User: The target is Proteic killer suppression protein, from bacteria.

Target sequence: MAQVARRKLAMLDAAQALRDLAVPPGNQLEGLFGDRAGQYSIRINERWRLCFVRSGRGPELVEIVDYH

Starting antibody Fv, numbered sequentially along each chain: VH: QVQLVQSGAEVKKPGSSVKVSCKASGGINALRNIHWVRQAPGQGLEWMGIIMTNVDIAYYNQRFKGRVTITADESTSTAYMELSSLRSEDTAVYYCARGVYLSGTDGQIAVWGQGTLVTVSS VL: DIVMTQTPLSLSVTPGQPASISCRSSQSLLDGDGDINLHWYLQKPGQSPQLLIYEASNRVSGVPDRFSGSGSGTDFTLKISRVEAEDVGVYYCMQDREYPFTFGQGTKLEIK

Co-folded model of the target and the binder:
């Protein structure tokens, strides 16, 4: 988990646009709804995802969220 | 539970376009990650592309590049696939399908529409 | 593009006997997240495809335990321990490690 999470964080930091995070398909990039409307997530594993807000400065308010 | 219902069969002439609809039911995220897959008569399955509706990103199989456009209208819960410059080899059943967003099974194509036969003939 | 090769392309089996279907990919389907991006589908006559096995070895809920999947890297196998009449159809492996997603050619299973 920690090694994958670090790699996904590096992807977030390097991305120049939201579309960059849609590849590879295993990231399962999605826009969130409900109480997380306006946020996005990419997958770490079947339990954990990285959630974030995207602004003109890049990803912000990054957190690891338990989807279980 | 998500269900996908597709538009009816079509007969088209070479050089024309076809637009197949896929109406999703089963809640607010029913249209999330809609794929299109086709199957020519007696042949295997061929992935055409995906629309990731809640981020408005589409990817296409490059063999269809320039001829396929995948879109979605969230207000009507309907996805569309348009194939232009039709040829006889485009005769196939066209399926829409949804990737399941559940823990451990995200991204797998799991829910399929009933298919739409498109026949391209002179 | 990742090429998916199935063998055999056709299989005729006496009811109650085992069946085995091989799928080989041109590149490893193990991704950097540790997931195996290989899935098995069954298309019964006149029906849409249905997912049977995801991530090489996990049965979808409701799929009988006579179906099992195995493999890693580039070599994968679907086994049916005892074939039943309802198992007739075309079986496809599919990869979603990279775009475009690609299917094997299909293996038609028939009852003798």
């Amino acid at each position: 988990m920690a090694q994958v999470a670090r790699r996904k964080l590096a992807m977030l930091d390097a991305a120049q646009a939201l579309r960059d995070l849609a590849v590879p398909p295993g990231n399962q990039l999605e826009g969130l709804f409900g109480d997380r409307a306006g946020q996005y997530s990419i997958r770490i594993n079947e339990r954990w995802r990285l959630c974030f807000v995207r602004s003109g400065r890049g990803p912000e308010l990054v957190e690891i969220v338990d989807y279980h | 539970q998500v269900q996908l219902v597709q538009s009816g069969a079509e007969v088209k002439k070479p050089g024309s376009s076809v637009k197949v609809s896929c109406k999703a039911s089963g809640g607010i995220n029913a249209l999330r990650n809609i794929h299109w897959v086709r199957q020519a008569p007696g042949q295997g399955l061929e992935w055409m592309g995906i629309i990731m509706t809640n981020v408005d990103i589409a990817y296409y199989n490059q063999r269809f590049k320039g001829r396929v456009t995948i879109t979605a209208d969230e207000s009507t819960s309907t996805a569309y696939m348009e194939l232009s410059s039709l040829r006889s080899e485009d005769t196939a059943v066209y399926y829409c399908a949804r990737g399941v967003y559940l823990s451990g099974t995200d991204g797998q194509i799991a829910v399929w529409g009933q298919g739409t036969l498109v026949t391209v003939s002179s | 593009d990742i090429v998916m090769t199935q063998t055999p392309l056709s299989l005729s089996v006496t009811p109650g006997q085992p069946a085995s279907i091989s799928c080989r990919s041109s590149q490893s389907l193990l991704d950097g997240d540790g997931d195996i991006n290989l899935h098995w589908y069954l298309q019964k006559p006149g029906q849409s495809p249905q997912l049977l096995i995801y991530e090489a070895s996990n049965r979808v809920s409701g799929v009988p335990d006579r179906f099992s999947g195995s493999g890693s890297g580039t070599d994968f196998t679907l086994k049916i321990s005892r074939v039943e009449a309802e198992d007739v159809g075309v079986y496809y492996c599919m990869q979603d490690r990279e775009y475009p997603f690609t299917f094997g050619q299909g293996t038609k299973l028939e009852i003798k």

All structures and binding effects here are computed predictions, not measurements.

What does VL Y99M do?

Reply: VL Y99, in CDR-L3, rests against target P25. Methionine here is predicted to weaken binding, so the starting design remains the running best. The candidate has no reliable pose, but aromatic rings often stack well on proline, and a flexible methionine may be a poor substitute.

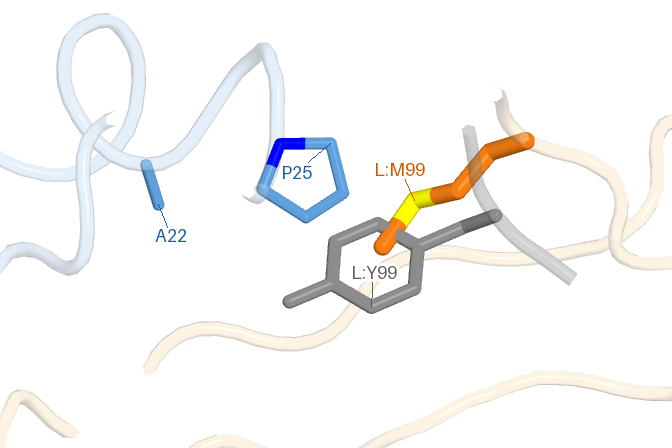
VL Y99M near target A22 and P25, with the old side chain gray, the new one orange and target residues blue. Dashes in these pictures mark polar contacts in a single prediction; the text counts only contacts that most of the models share.

User: What about VH G107K?

Reply: VH G107, in CDR-H3, only grazes target Q28. With lysine the modelled interface improves, and this candidate becomes the running best. The new residue packs against target P25, G26 and Q28, probably because its long side chain covers surface that glycine cannot reach.

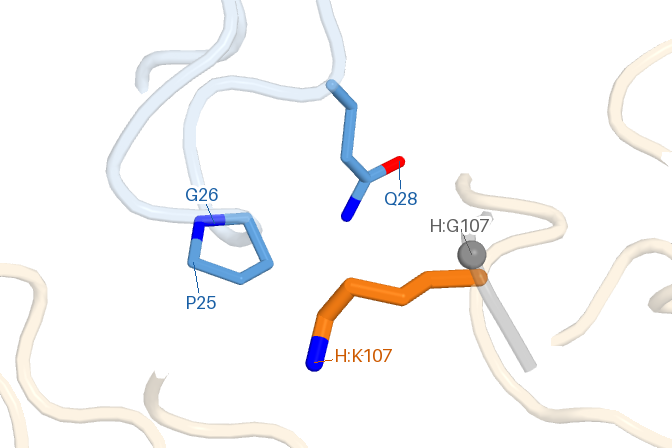
VH G107K with target P25, G26 and Q28.

User: How do VH I57L and VL F101Y fare together?

Reply: VH I57, in CDR-H2, contacts target R19 and A22, while VL F101, in CDR-L3, lies against target P25. Predicted binding is about the same, and neither mutation is kept. Leucine holds on to R19 but loses A22, and tyrosine still meets P25. Both preserve the character of the side chain, which may explain the tolerance.

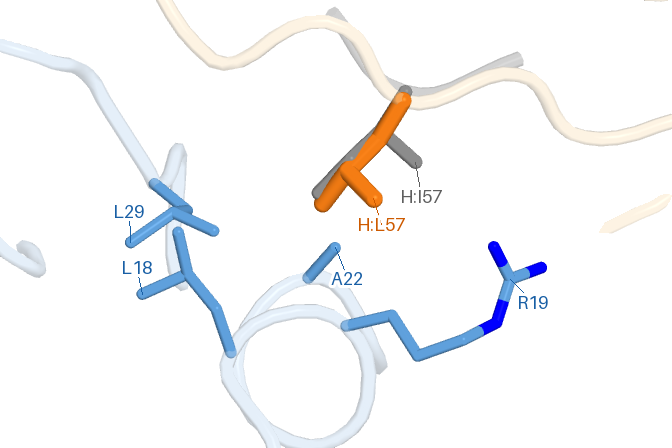
VH I57L with target L18, R19, A22 and L29.

User: What happens with VL D33Y?

Reply: VL D33, in CDR-L1, forms salt bridges with R7 and K8 on a target helix. The candidate is predicted to bind far worse and is dropped. Its pose is uncertain, but a neutral tyrosine cannot form those salt bridges, and its bulk may add to the cost.

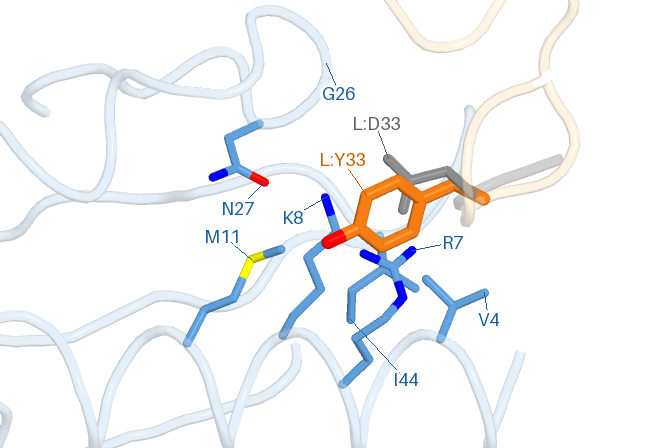
VL D33Y laid onto the earlier design's pose, with target residues including V4, R7 and K8.

User: And VL R97F?

Reply: VL R97, in CDR-L3, just brushes target P24 and P25. The modelled interaction hardly changes, so arginine stays. Phenylalanine is equally marginal, and a contact between VL Y99 and target V23 disappears. The position seems too peripheral for a ring to add useful packing.

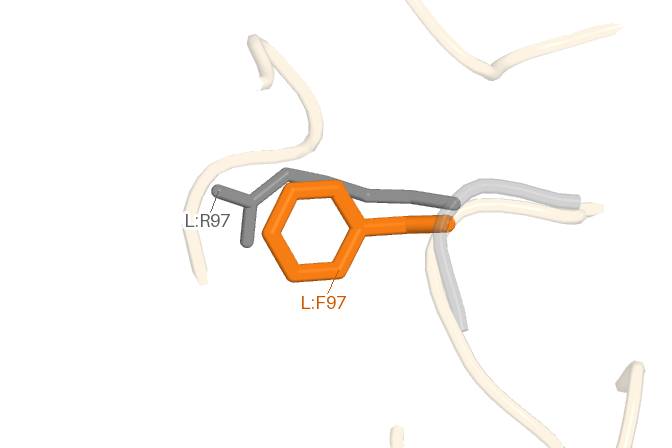
VL R97F, with no target residue close enough to draw.

User: What does VH I57M change?

Reply: VH I57 sits against target R19 and A22. Methionine leaves predicted binding roughly level and is not carried forward. It touches target L18, R19 and L29, while both it and VH M52 lose A22. The contacts gained and lost may offset each other.

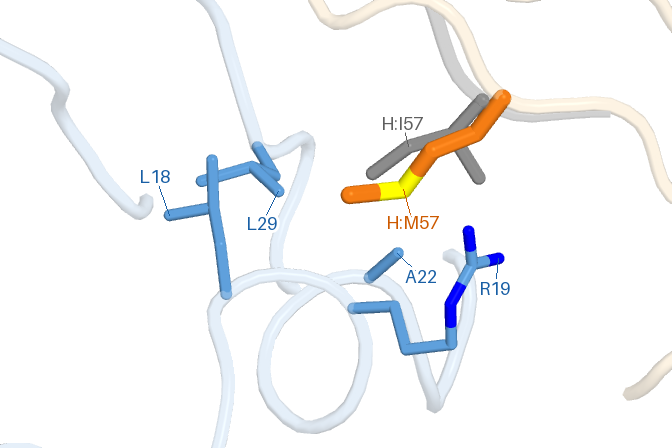
VH I57M with target L18, R19, A22 and L29.

User: What if VH M52V is combined with VL D33N?

Reply: VH M52, in CDR-H2, touches target A22, and VL D33 pairs with target R7 and K8. The modelled interface deteriorates, leaving the running best unchanged. No dependable pose emerges. Asparagine keeps aspartate's size but removes its charge, a plausible cause, although the shorter valine could also contribute.

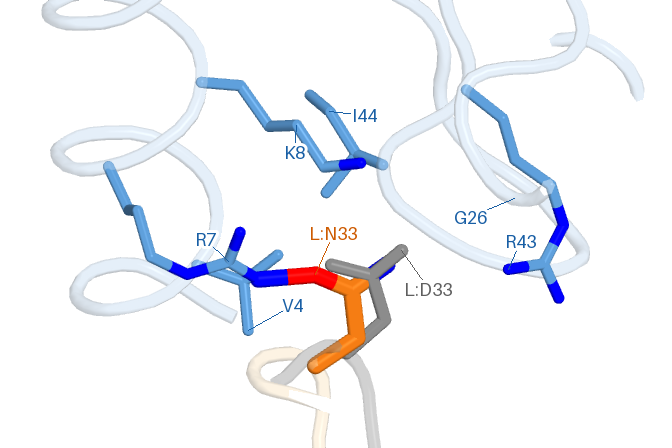
VL D33N with target residues including R7, K8 and R43.

User: How about VL D33I alone?

Reply: This again replaces the aspartate that bridges target R7 and K8. Isoleucine is predicted to weaken binding and is set aside. The complex cannot be modelled with confidence, but every replacement at this position removes the negative charge, suggesting that the basic patch needs an acidic partner.

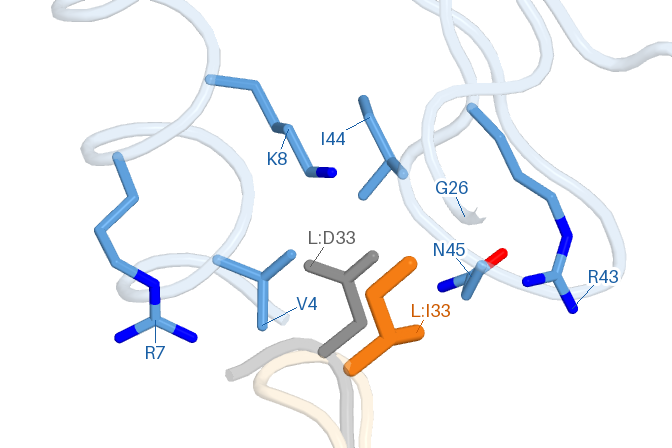
VL D33I with target residues including V4, R7 and K8.

User: What do VH N54D and VH D106R do together?

Reply: VH N54, in CDR-H2, hydrogen-bonds to the backbone of target G31 and packs against G31 and F33. VH D106, in CDR-H3, scarcely reaches target Q28 in the running best. The modelled interaction gets much stronger, and both mutations join VH G107K in the new running best.

VH D54 keeps the G31 contacts but loses F33, while VH R106 lies along target Q28 and R43. Hydrogen bonds appear from VH R32 to the target G31 backbone and from the VH T105 backbone to target R49, though some packing on target A22 and V23 is lost. The longer arginine and added bonds may outweigh two like-charge approaches, VH R106 to target R43 and VL D35 to target E46. Neither mutation can be credited alone.

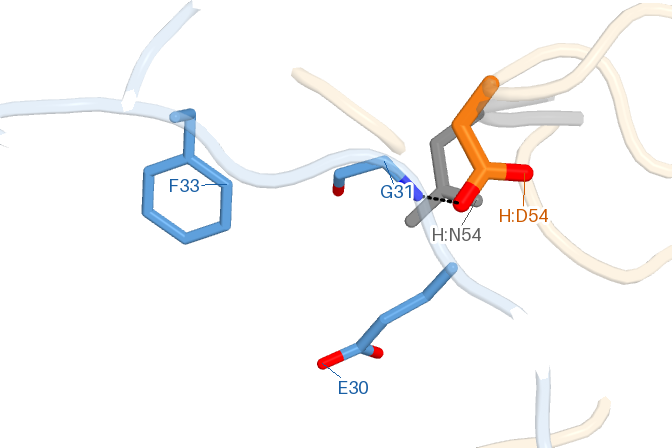
VH N54D with target E30, G31 and F33.

User: What is the effect of VH V55F?

Reply: VH V55, in CDR-H2, nestles against target L29, E30 and Y40. With phenylalanine the design is predicted to bind worse, so valine stays. The ring keeps those contacts and adds target G31, which VH D54 stops packing against. VH M52 regains target A22, and VH T105 trades a bond to target R49 for one to E46. The larger ring may unsettle a site suited to a compact side chain.

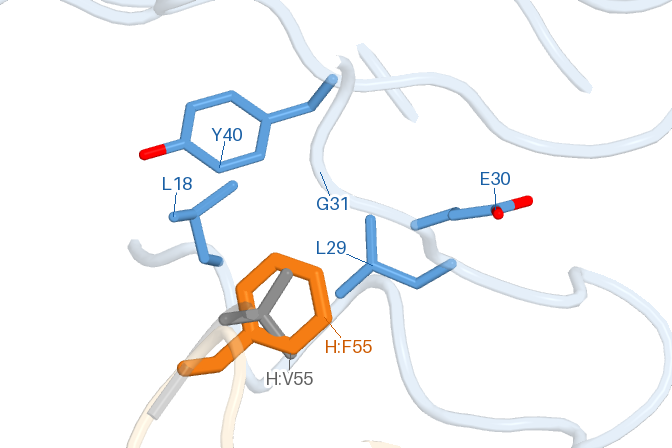
VH V55F with target L18, L29, E30, G31 and Y40.

User: And VH A58D?

Reply: VH A58, in CDR-H2, hydrogen-bonds through its backbone to target R19. Aspartate is predicted to strengthen binding and enters the running best. The backbone bond persists, target A22 meets VH I57 instead of VH Y59, and VH T105 swaps its bond to target R49 for one to E46. Attraction to the positive R19 may help, although no salt bridge appears.

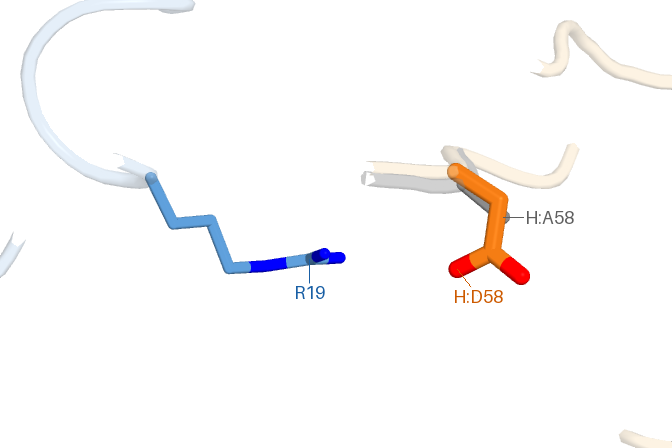
VH A58D with target R19.

User: What does VH D58E do?

Reply: VH D58 makes that backbone bond to target R19. Glutamate is predicted to bind about equally well, so aspartate is retained. The bond survives, while VH I57 loses target A22 and VH Y101 loses a hydrogen bond to target R49. Charge may matter more here than length.

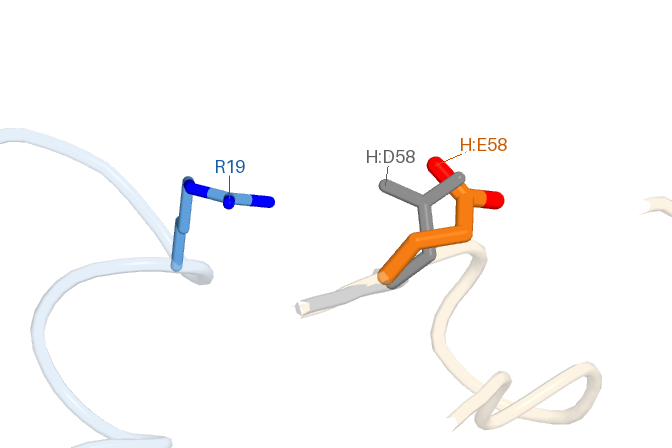
VH D58E with target R19.

User: How does VH R32Y with VH R106T fare?

Reply: VH R32, in CDR-H1, bonds to the target G31 backbone and leans on F33, while VH R106 contacts target Q28 and R43. The modelled interface deteriorates sharply, and both arginines stay.

Tyrosine finds no stable contact, and threonine makes only a backbone bond to Q28. VH T105 gains contacts with target Q28 and R43 but loses bonds to N45 and E46, and VH Y101 loses its bond to target R49. Losing the arginines' reach probably loosens this region, though their shares cannot be separated.

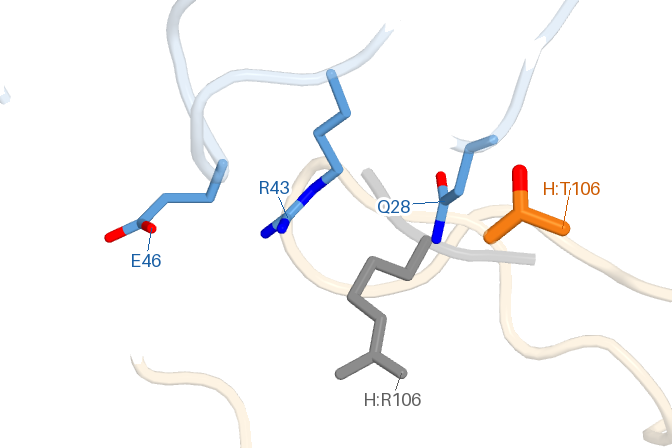
VH R106T with target Q28, R43 and E46.

User: What about VH K107E?

Reply: In the running best, VH K107 makes a backbone hydrogen bond to target Q28. The modelled interaction gets weaker with glutamate, so lysine stays. That bond remains, but VH R32 loses target G31 and F33, and VH T105 loses its backbone bond to target E46. A negative charge may sit poorly near target E30 and disturb the surrounding contacts.

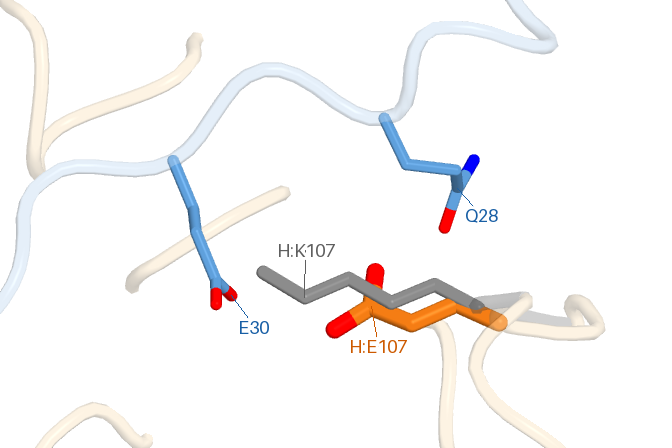
VH K107E with target Q28 and E30.

User: What happens with VL R97I?

Reply: VL R97 still only skims target P24 and P25. Predicted binding is essentially unchanged, and the running best stands. Isoleucine makes the same faint contacts, again suggesting a peripheral position. VH Y101 loses its bond to target R49 without evident cost.

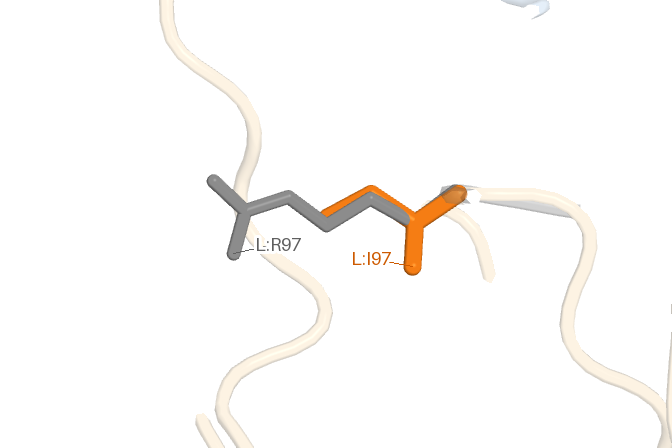
VL R97I, with no target residue near enough to show.

User: And VH T105S?

Reply: VH T105, in CDR-H3, hydrogen-bonds to target R43, E46 and the N45 backbone, and also packs against E46. The modelled interface holds steady, and threonine is kept. Serine reproduces all these contacts, suggesting that the hydroxyl and backbone do the work while the methyl group adds little.

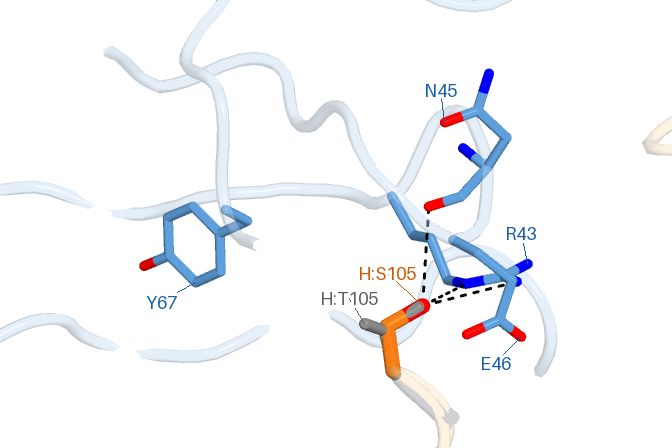
VH T105S with target R43, N45, E46 and Y67.

User: What does VH I57W do?

Reply: VH I57 now contacts target L18, R19 and A22. Tryptophan makes little difference to predicted binding and is not adopted. It covers target R19, A22 and V23, but VH D58 and VH Y59 lose their hold on R19. Its broad surface may just compensate for what its neighbours give up.

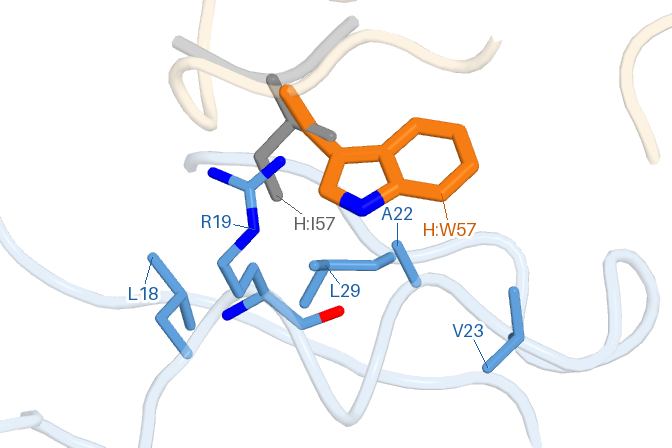
VH I57W with target L18, R19, A22, V23 and L29.

User: How about VH I28T?

Reply: VH I28, in CDR-H1, has no consistent contact with the target. The candidate is predicted to bind much as before, so isoleucine stays. Threonine does not engage the target either, which probably explains the result, although VH T105 loses its bond to the target N45 backbone.

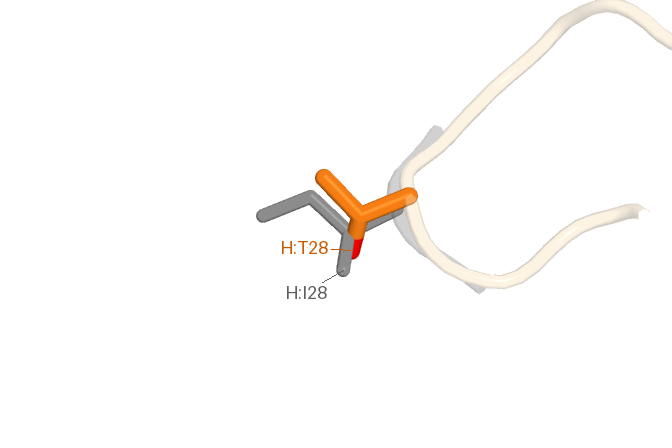
VH I28T, with no target residue close enough to draw.

User: Which design is best overall?

Reply: It is the one carrying VH N54D, A58D, D106R and G107K, with VL unchanged. It is predicted to bind far better than the start, with moderate confidence in the modelled interface.

Its sequence: VH: QVQLVQSGAEVKKPGSSVKVSCKASGGINALRNIHWVRQAPGQGLEWMGIIMTDVDIDYYNQRFKGRVTITADESTSTAYMELSSLRSEDTAVYYCARGVYLSGTRKQIAVWGQGTLVTVSS VL: DIVMTQTPLSLSVTPGQPASISCRSSQSLLDGDGDINLHWYLQKPGQSPQLLIYEASNRVSGVPDRFSGSGSGTDFTLKISRVEAEDVGVYYCMQDREYPFTFGQGTKLEIK

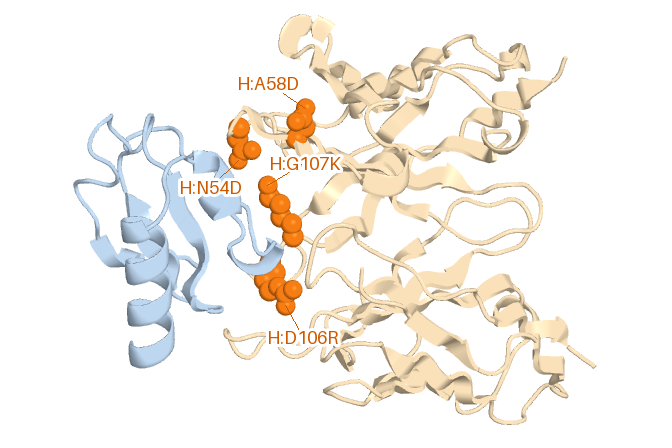
The whole final complex, with the target pale blue, the binder pale orange and side chains that differ from the start as orange spheres.

User: What does this target want from a binder?

Reply: In VL, the predictions favor an acidic residue at 33 facing target R7 and K8, and aromatic rings at 99 and 101 against target P25.

In CDR-H2, they favor compact valine at VH 55 beside target L29 and Y40, and an acid at VH 58 near target R19, while VH 57 accepts varied hydrophobic side chains. In CDR-H3, lysine suits VH 107 beside target Q28, and serine or threonine at VH 105 bonds to target R43, N45 and E46. VH R32 and D54 at target G31, and VH R106 along target Q28 and R43, are also favored, though only on evidence from paired mutations.

The predictions argue against removing the charge at VL 33, replacing the VL 99 ring with methionine, putting a bulky ring at VH 55 or an acid at VH 107, and giving up both VH arginines together.